Engineer: What surface of the target does the binder cover?

Analyst: Mostly β-strands, with adjoining loops and a little helix, on a mannose-6-phosphate isomerase-like cupin from Actinoplanes. Nothing here is measured: the structures and all effects on binding are computed.

Engineer: Here is the target: MRKLSFADLDTGDQGPRFTNVLPGHVTDRGGFRIYPEPGHRTHDGPGRHTHPIPEVFYIVQGQGEIEIEGEVVDKFEAGEAILIEPEEDHHLISRGEGPLAFVWMHLEPVE

And the starting 65-residue minibinder: QSLPVRVLKEFVRRHPKPSRFDLGAAVEQSKTEPLSLEELKEVREFIRAEMKKLGYKVDDDDEDV

Predicted starting complex, target first:
């Protein structure tokens, strides 16, 4: 997992074609998630959440914690992006008093 | 619509990714006047529409992040 400030993003970190932090990848699918409840943990439950492709989150409102492999490893807030490596078990936890909202993208290798 | 919603929508429309300046402005506005749940749902619809126009597969409610 890597955390980046929006201030440090360039066009190669924005998709659809990634040429900087994850060169040789393109956006495959994505969307916008809204979690209104404080304390919401994504994919909550006893299981892992993984996928064989990397993912990026662009946090636009709210704040929280990122769990990797069952441990809180960092915090995040609006104005930050989170890059998830292939097969990393990841859960976002909303820690603000209002909604957590972010853009998400699954990235596929080109070629 | 509030200024943060308008700026975020315009940012997504012009670029499918945040630029430092436009997205920074939208985030700063949202910290001083956070978007309501209804406004966030409007942003979601805008982003979904823009991603479809650009050829991305857009999530269904059951897709995992």
């Amino acid at each position: 997992m890597r955390k980046l400030s929006f201030a440090d993003l360039d066009t190669g970190d924005q998709g659809p074609r990634f040429t900087n932090v994850l060169p040789g990848h393109v956006t495959d699918r994505g969307g916008f998630r809204i979690y209104p409840e404080p304390g919401h943990r994504t994919h909550d439950g006893p299981g892992r959440h993984t996928h064989p492709i990397p993912e990026v989150f662009y946090i636009v409102q709210g704040q929280g914690e990122i769990e990797i492999e069952g441990e809180v490893v960092d915090k995040f807030e609006a104005g930050e992006a989170i890059l998830i490596e292939p097969e990393e078990d990841h859960h976002l936890i909303s820690r603000g008093e209002g909604p957590l909202a972010f853009v998400w993208m699954h990235l596929e290798p080109v070629e | 619509q509030s200024l943060p919603v308008r700026v975020l929508k315009e940012f997504v429309r012009r670029h499918p990714k945040p630029s430092r300046f436009d997205l920074g402005a939208a985030v700063e506005q949202s910290k001083t006047e956070p978007l309501s749940l209804e406004e966030l749902k409007e942003v979601r619809e805008f982003i979904r529409a823009e991603m479809k126009k650009l050829g991305y597969k857009v999530d269904d409610d059951d897709e995992d992040v």

The first trial is E28V, in binder helix 2. What happens?

Analyst: Predicted binding is far stronger, and this becomes the parent. The glutamate has no stable contact, whereas valine lies against target Y58 and V60, a hydrophobic patch that probably suits it better. The binder also shifts, bringing its R20 onto target G30 and V103.

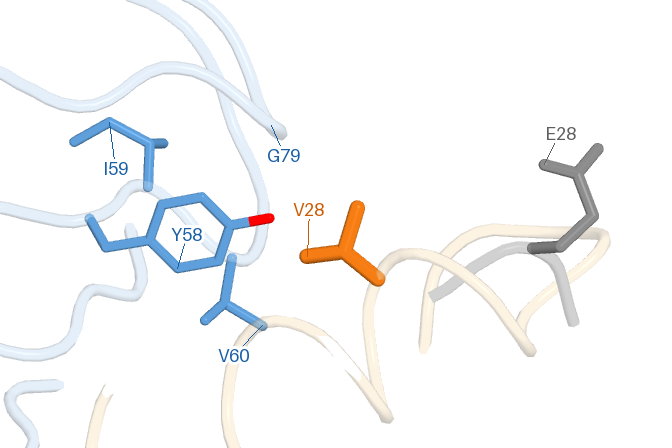
E28V near target Y58 and V60, with the old binder overlaid on the new pose, the old side chain gray, the new orange and target residues blue. The close-ups each come from a single predicted structure, whose polar contacts are dashed; only those that persist from model to model count as bonds in the text.

Engineer: What about S19M+G55R, both in loops?

Analyst: Computed binding goes down sharply. Binder S19 and G55 only graze target G15 and D28, and neither replacement finds a lasting partner. The binder moves and R20 loses its hold on G30 and V103, though neither mutation can be singled out.

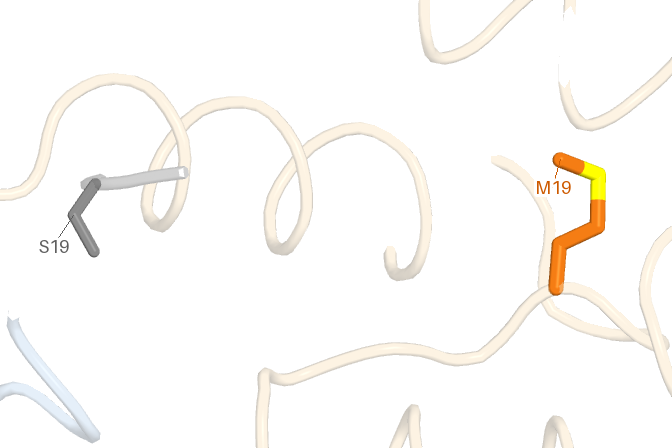
S19M, with the old binder overlaid on the new pose and no target residue near enough to draw.

Engineer: And P18Y, in the loop before helix 2?

Analyst: It is predicted to impair binding greatly. Neither residue makes steady contact, yet the pose changes and the same R20 contacts disappear. Proline's rigidity may help position that arginine.

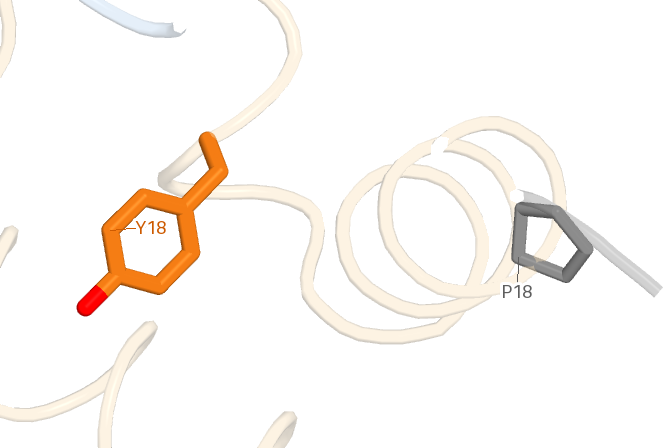
P18Y, with the old binder overlaid on the new pose and no target residue within drawing range.

Engineer: How does L40Q, in helix 3, fare?

Analyst: Predicted affinity decreases steeply. Leucine nestles among target I34, Q61, P99 and A101, while glutamine keeps only I34, and binder K31 loses its hydrogen bond to Q61. A polar amide seems ill suited to this mostly nonpolar site.

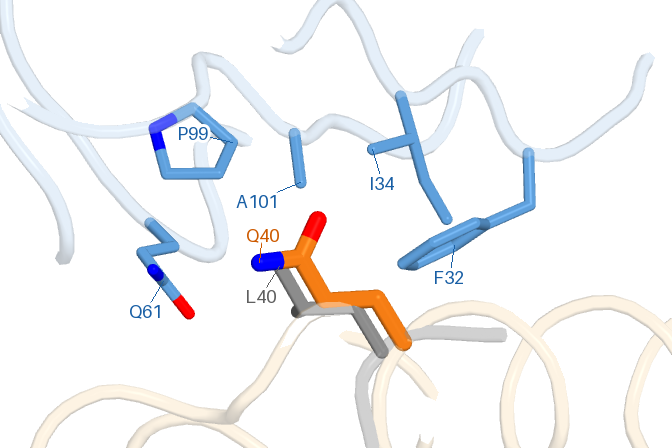
L40Q among target F32, I34, Q61, P99 and A101.

Engineer: What does G55N+K57Q do in the binder's tail?

Analyst: Predicted binding barely changes, so the parent stays. Asparagine, like glycine, just brushes target D28. Glutamine keeps lysine's backbone pairing with D28 and hydrogen-bonds to D28 and R29, while contacts further along the tail are traded.

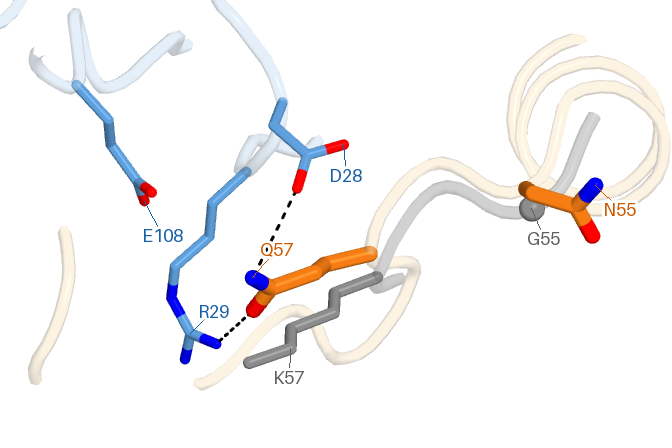
G55N+K57Q beside target D28 and R29.

Engineer: And F21M, in helix 2?

Analyst: It scores about level with the parent. Methionine covers target L9, Y58 and M105 as phenylalanine does, suggesting that an aromatic ring is unnecessary.

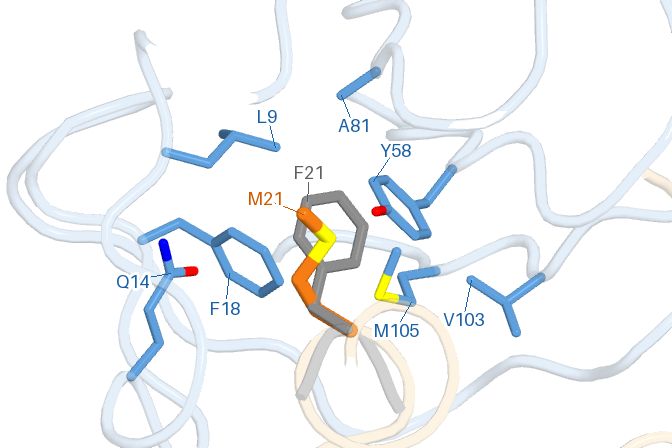
F21M near target L9, Y58 and M105.

Engineer: What about its neighbour, with R20Q?

Analyst: Predicted binding is weaker. Arginine stretches across target G30, G31, V103 and M105 and hydrogen-bonds to G30's backbone. Glutamine retains only M105, probably for lack of reach.

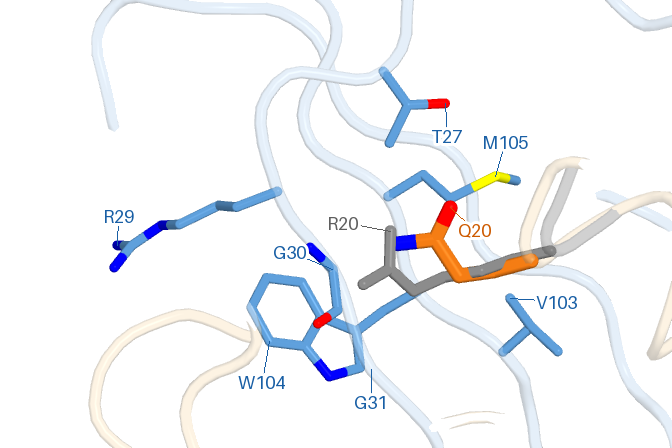
R20Q near target G30, G31, V103 and M105.

Engineer: How about H15F, in the loop before helix 2?

Analyst: Computed binding holds roughly steady. A hydrogen bond to target D13 gives way to packing against Q14, apparently an even exchange.

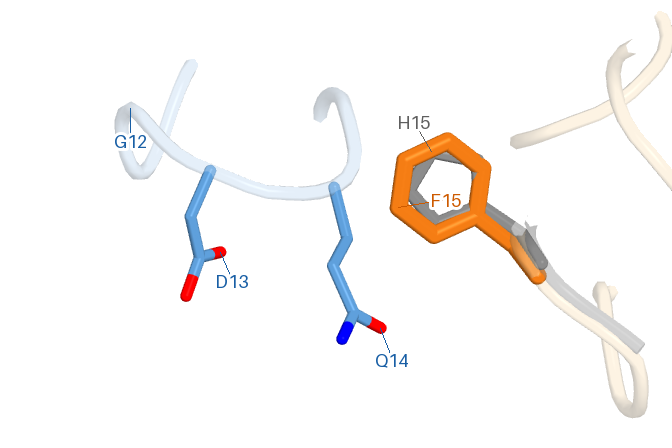
H15F beside target G12, D13 and Q14.

Engineer: And H15I+D22S, reaching into helix 2?

Analyst: The pair is predicted to impair binding severely. The D13 hydrogen bond goes, as does binder D22's light touch on target T11 and G12, and neither new residue settles on the target. The binder shifts, again pulling R20 off G30 and V103. Since H15F tolerates losing the D13 bond, that alone is an unlikely explanation.

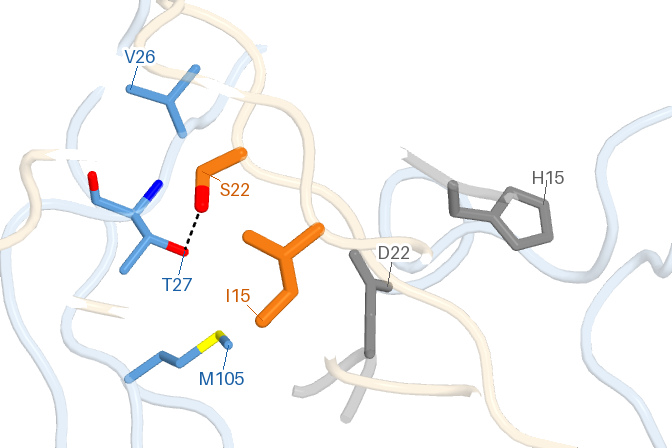
H15I+D22S, with the old binder overlaid on the new pose and target V26, T27 and M105 drawn.

Engineer: What happens with L40F?

Analyst: Predicted affinity decreases. The ring keeps leucine's partners and adds target F32 and V60, but binder K31 loses its hydrogen bonds to V60 and Q61. The extra bulk may disturb that neighbouring arrangement.

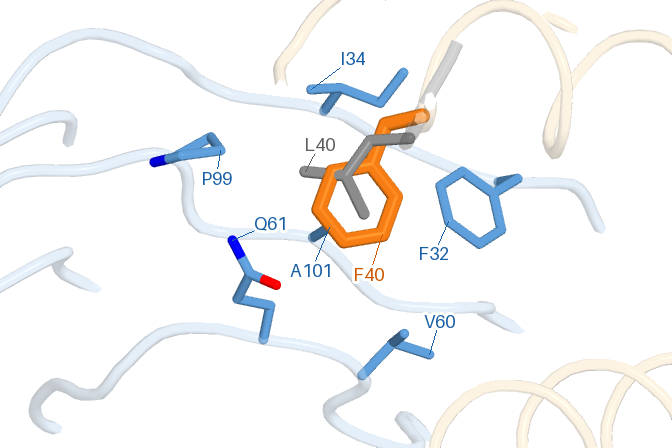
L40F among target F32, I34, V60, Q61, P99 and A101.

Engineer: What about F21L+D64F, in helix 2 and the tail?

Analyst: Computed binding goes up, making this the new parent, with E28V retained. Leucine keeps target L9, Y58 and M105 and adds F18. At binder position 64, aspartate's contact with target H43 gives way to phenylalanine packing against R29, W104 and H106, with a backbone hydrogen bond to H106. Both plausibly improve packing, but neither is tested alone.

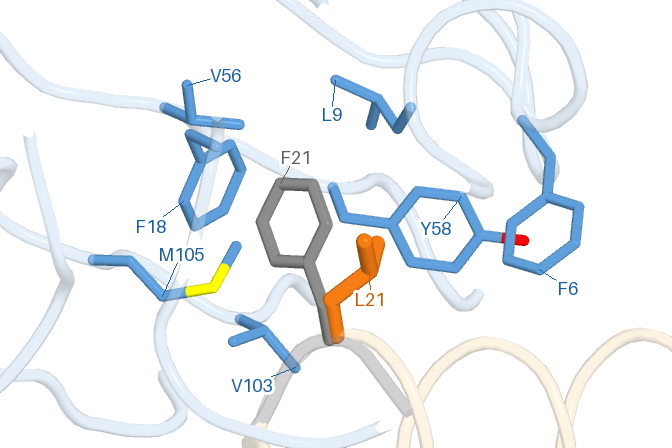
F21L near target L9, F18, Y58 and M105.

Engineer: And F64W on that parent?

Analyst: Predicted affinity is essentially unchanged, so phenylalanine stays. Tryptophan keeps the contacts with target H106 but trades R29 and W104 for H51. Either ring seems acceptable.

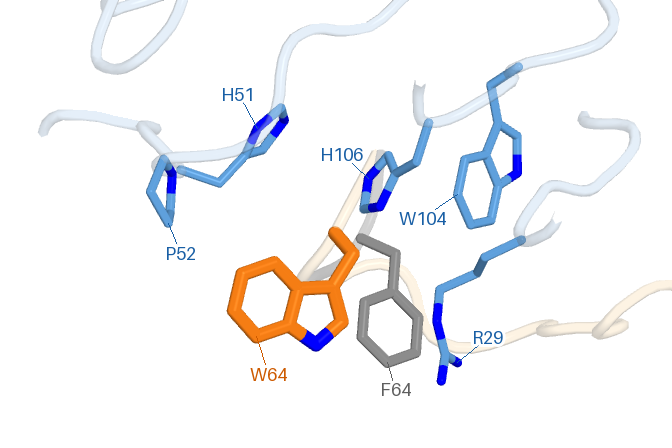
F64W near target R29, H51, W104 and H106.

Engineer: How does P18I+V65A do?

Analyst: It scores below the parent. Binder position 18 merely skims target G15 instead of Q14. The terminal valine sits against target R33, F57, F102 and W104, whereas alanine packs only against W104. Lost packing could be responsible, but so could removing the proline.

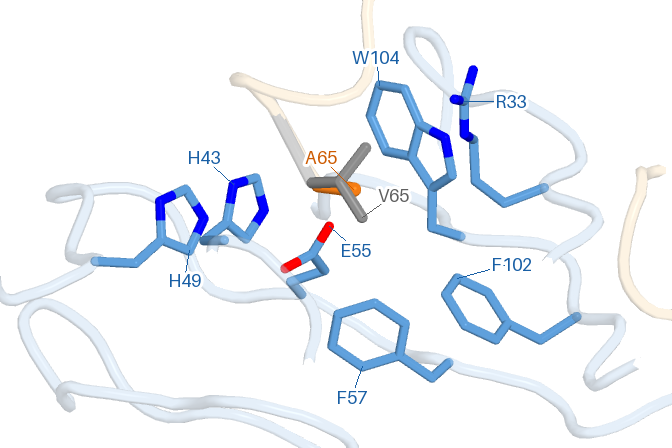
V65A near target R33, F57, F102 and W104.

Engineer: What about K31I, in the loop after helix 2?

Analyst: Predicted binding is much weaker. Lysine hydrogen-bonds to target Q61 and the backbone of V60, while isoleucine's side chain can only rest against V60. Binder L21 also loses L9 and Y58, so those polar links may help seat helix 2.

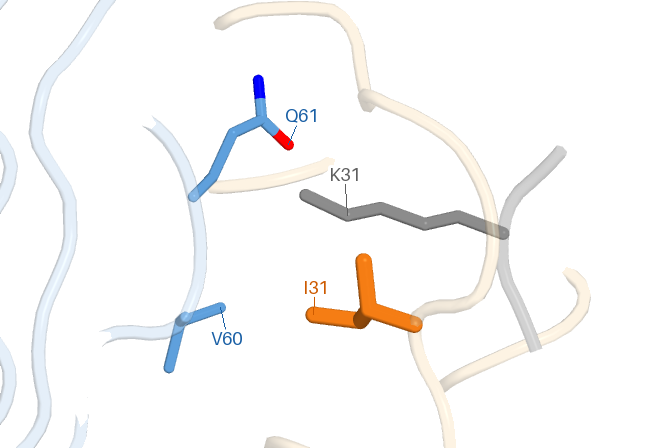
K31I beside target V60 and Q61.

Engineer: And R44Q+V65Q, in helix 3 and the tail?

Analyst: Computed binding stays about the same, and the parent is kept. Binder Q44 preserves arginine's packing on target F32 and I34 and adds a hydrogen bond to F32's backbone. Q65 gives up R33, keeps F57, F102 and W104, and hydrogen-bonds to Y35 and H43. Both sites appear to tolerate an amide that maintains most of the packing.

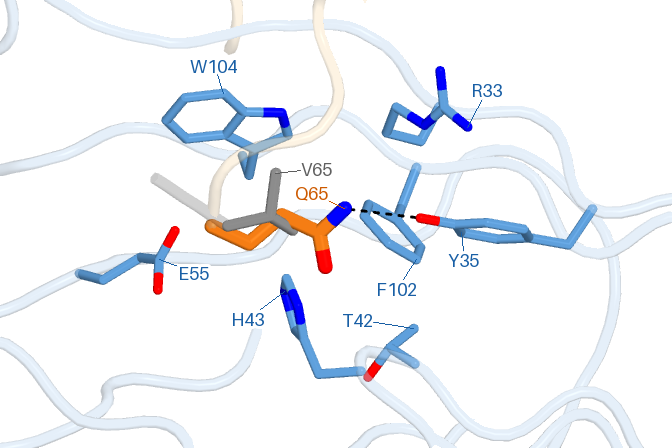
V65Q near target R33, Y35, H43, F102 and W104.

Engineer: What does R20Q do on the current parent?

Analyst: Predicted affinity decreases here too. Arginine now hydrogen-bonds to the backbone of both target D28 and G30. Glutamine loses those bonds and again touches only M105.

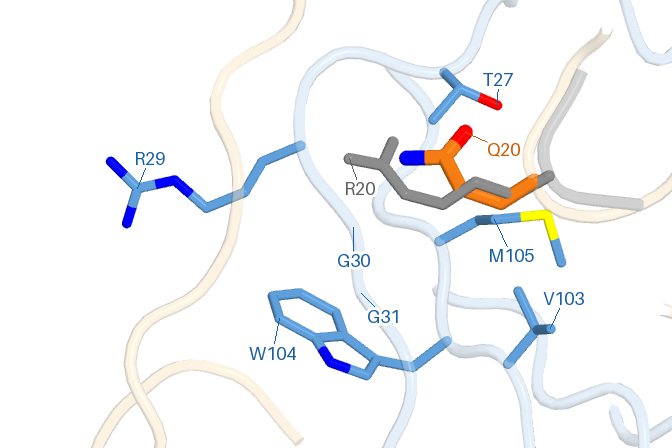
R20Q near target T27, G30, G31, V103 and M105.

Engineer: And R20F+R44Q?

Analyst: This is predicted to impair binding. Phenylalanine keeps arginine's packing and adds target T27, but cannot donate the hydrogen bonds to D28 and G30. Binder Q44 again packs against F32 and I34 and bonds to F32's backbone. Its earlier tolerance alongside V65Q points toward R20F as the cause, without isolating it.

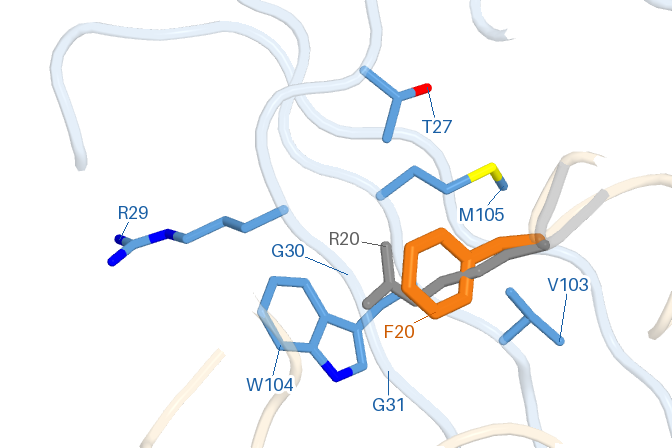
R20F near target T27, G30, G31, V103 and M105.

Engineer: Which design comes out best overall?

Analyst: The one carrying F21L+E28V+D64F, whose predicted binding is far stronger than the start's, with a confidently modelled interface. Its sequence is: QSLPVRVLKEFVRRHPKPSRLDLGAAVVQSKTEPLSLEELKEVREFIRAEMKKLGYKVDDDDEFV

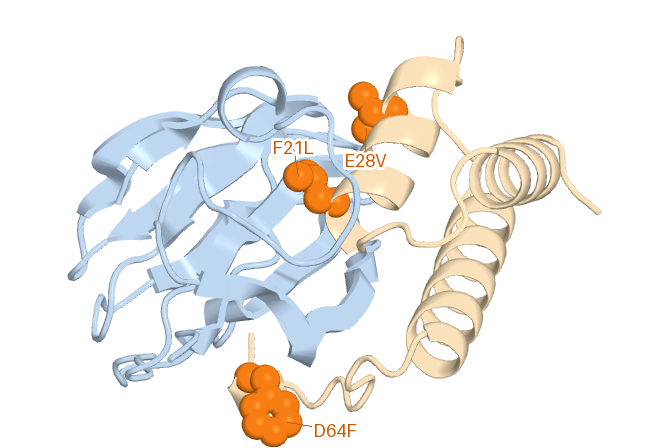
The final complex, with the target pale blue, the binder pale orange and the F21L+E28V+D64F side chains as orange spheres.

Engineer: So what does this target want from a binder?

Analyst: The predictions favor hydrophobic side chains at binder position 28, against target Y58 and V60, and at 21, against L9, Y58 and M105. Position 40 does best with leucine, beside I34, P99 and A101. Hydrogen-bond donors belong nearby: binder R20 reaching the backbone of target D28 and G30, and binder K31 reaching V60 and Q61. In the tail, they favor, more tentatively, a ring at 64 beside target H106 and enough side chain at 65 to meet F57, F102 and W104.

They disfavor glutamate at 28, a polar or bulkier residue at 40, and replacing R20 or K31. Changes around binder P18 also call for caution, since even a residue with little target contact can alter the modelled pose.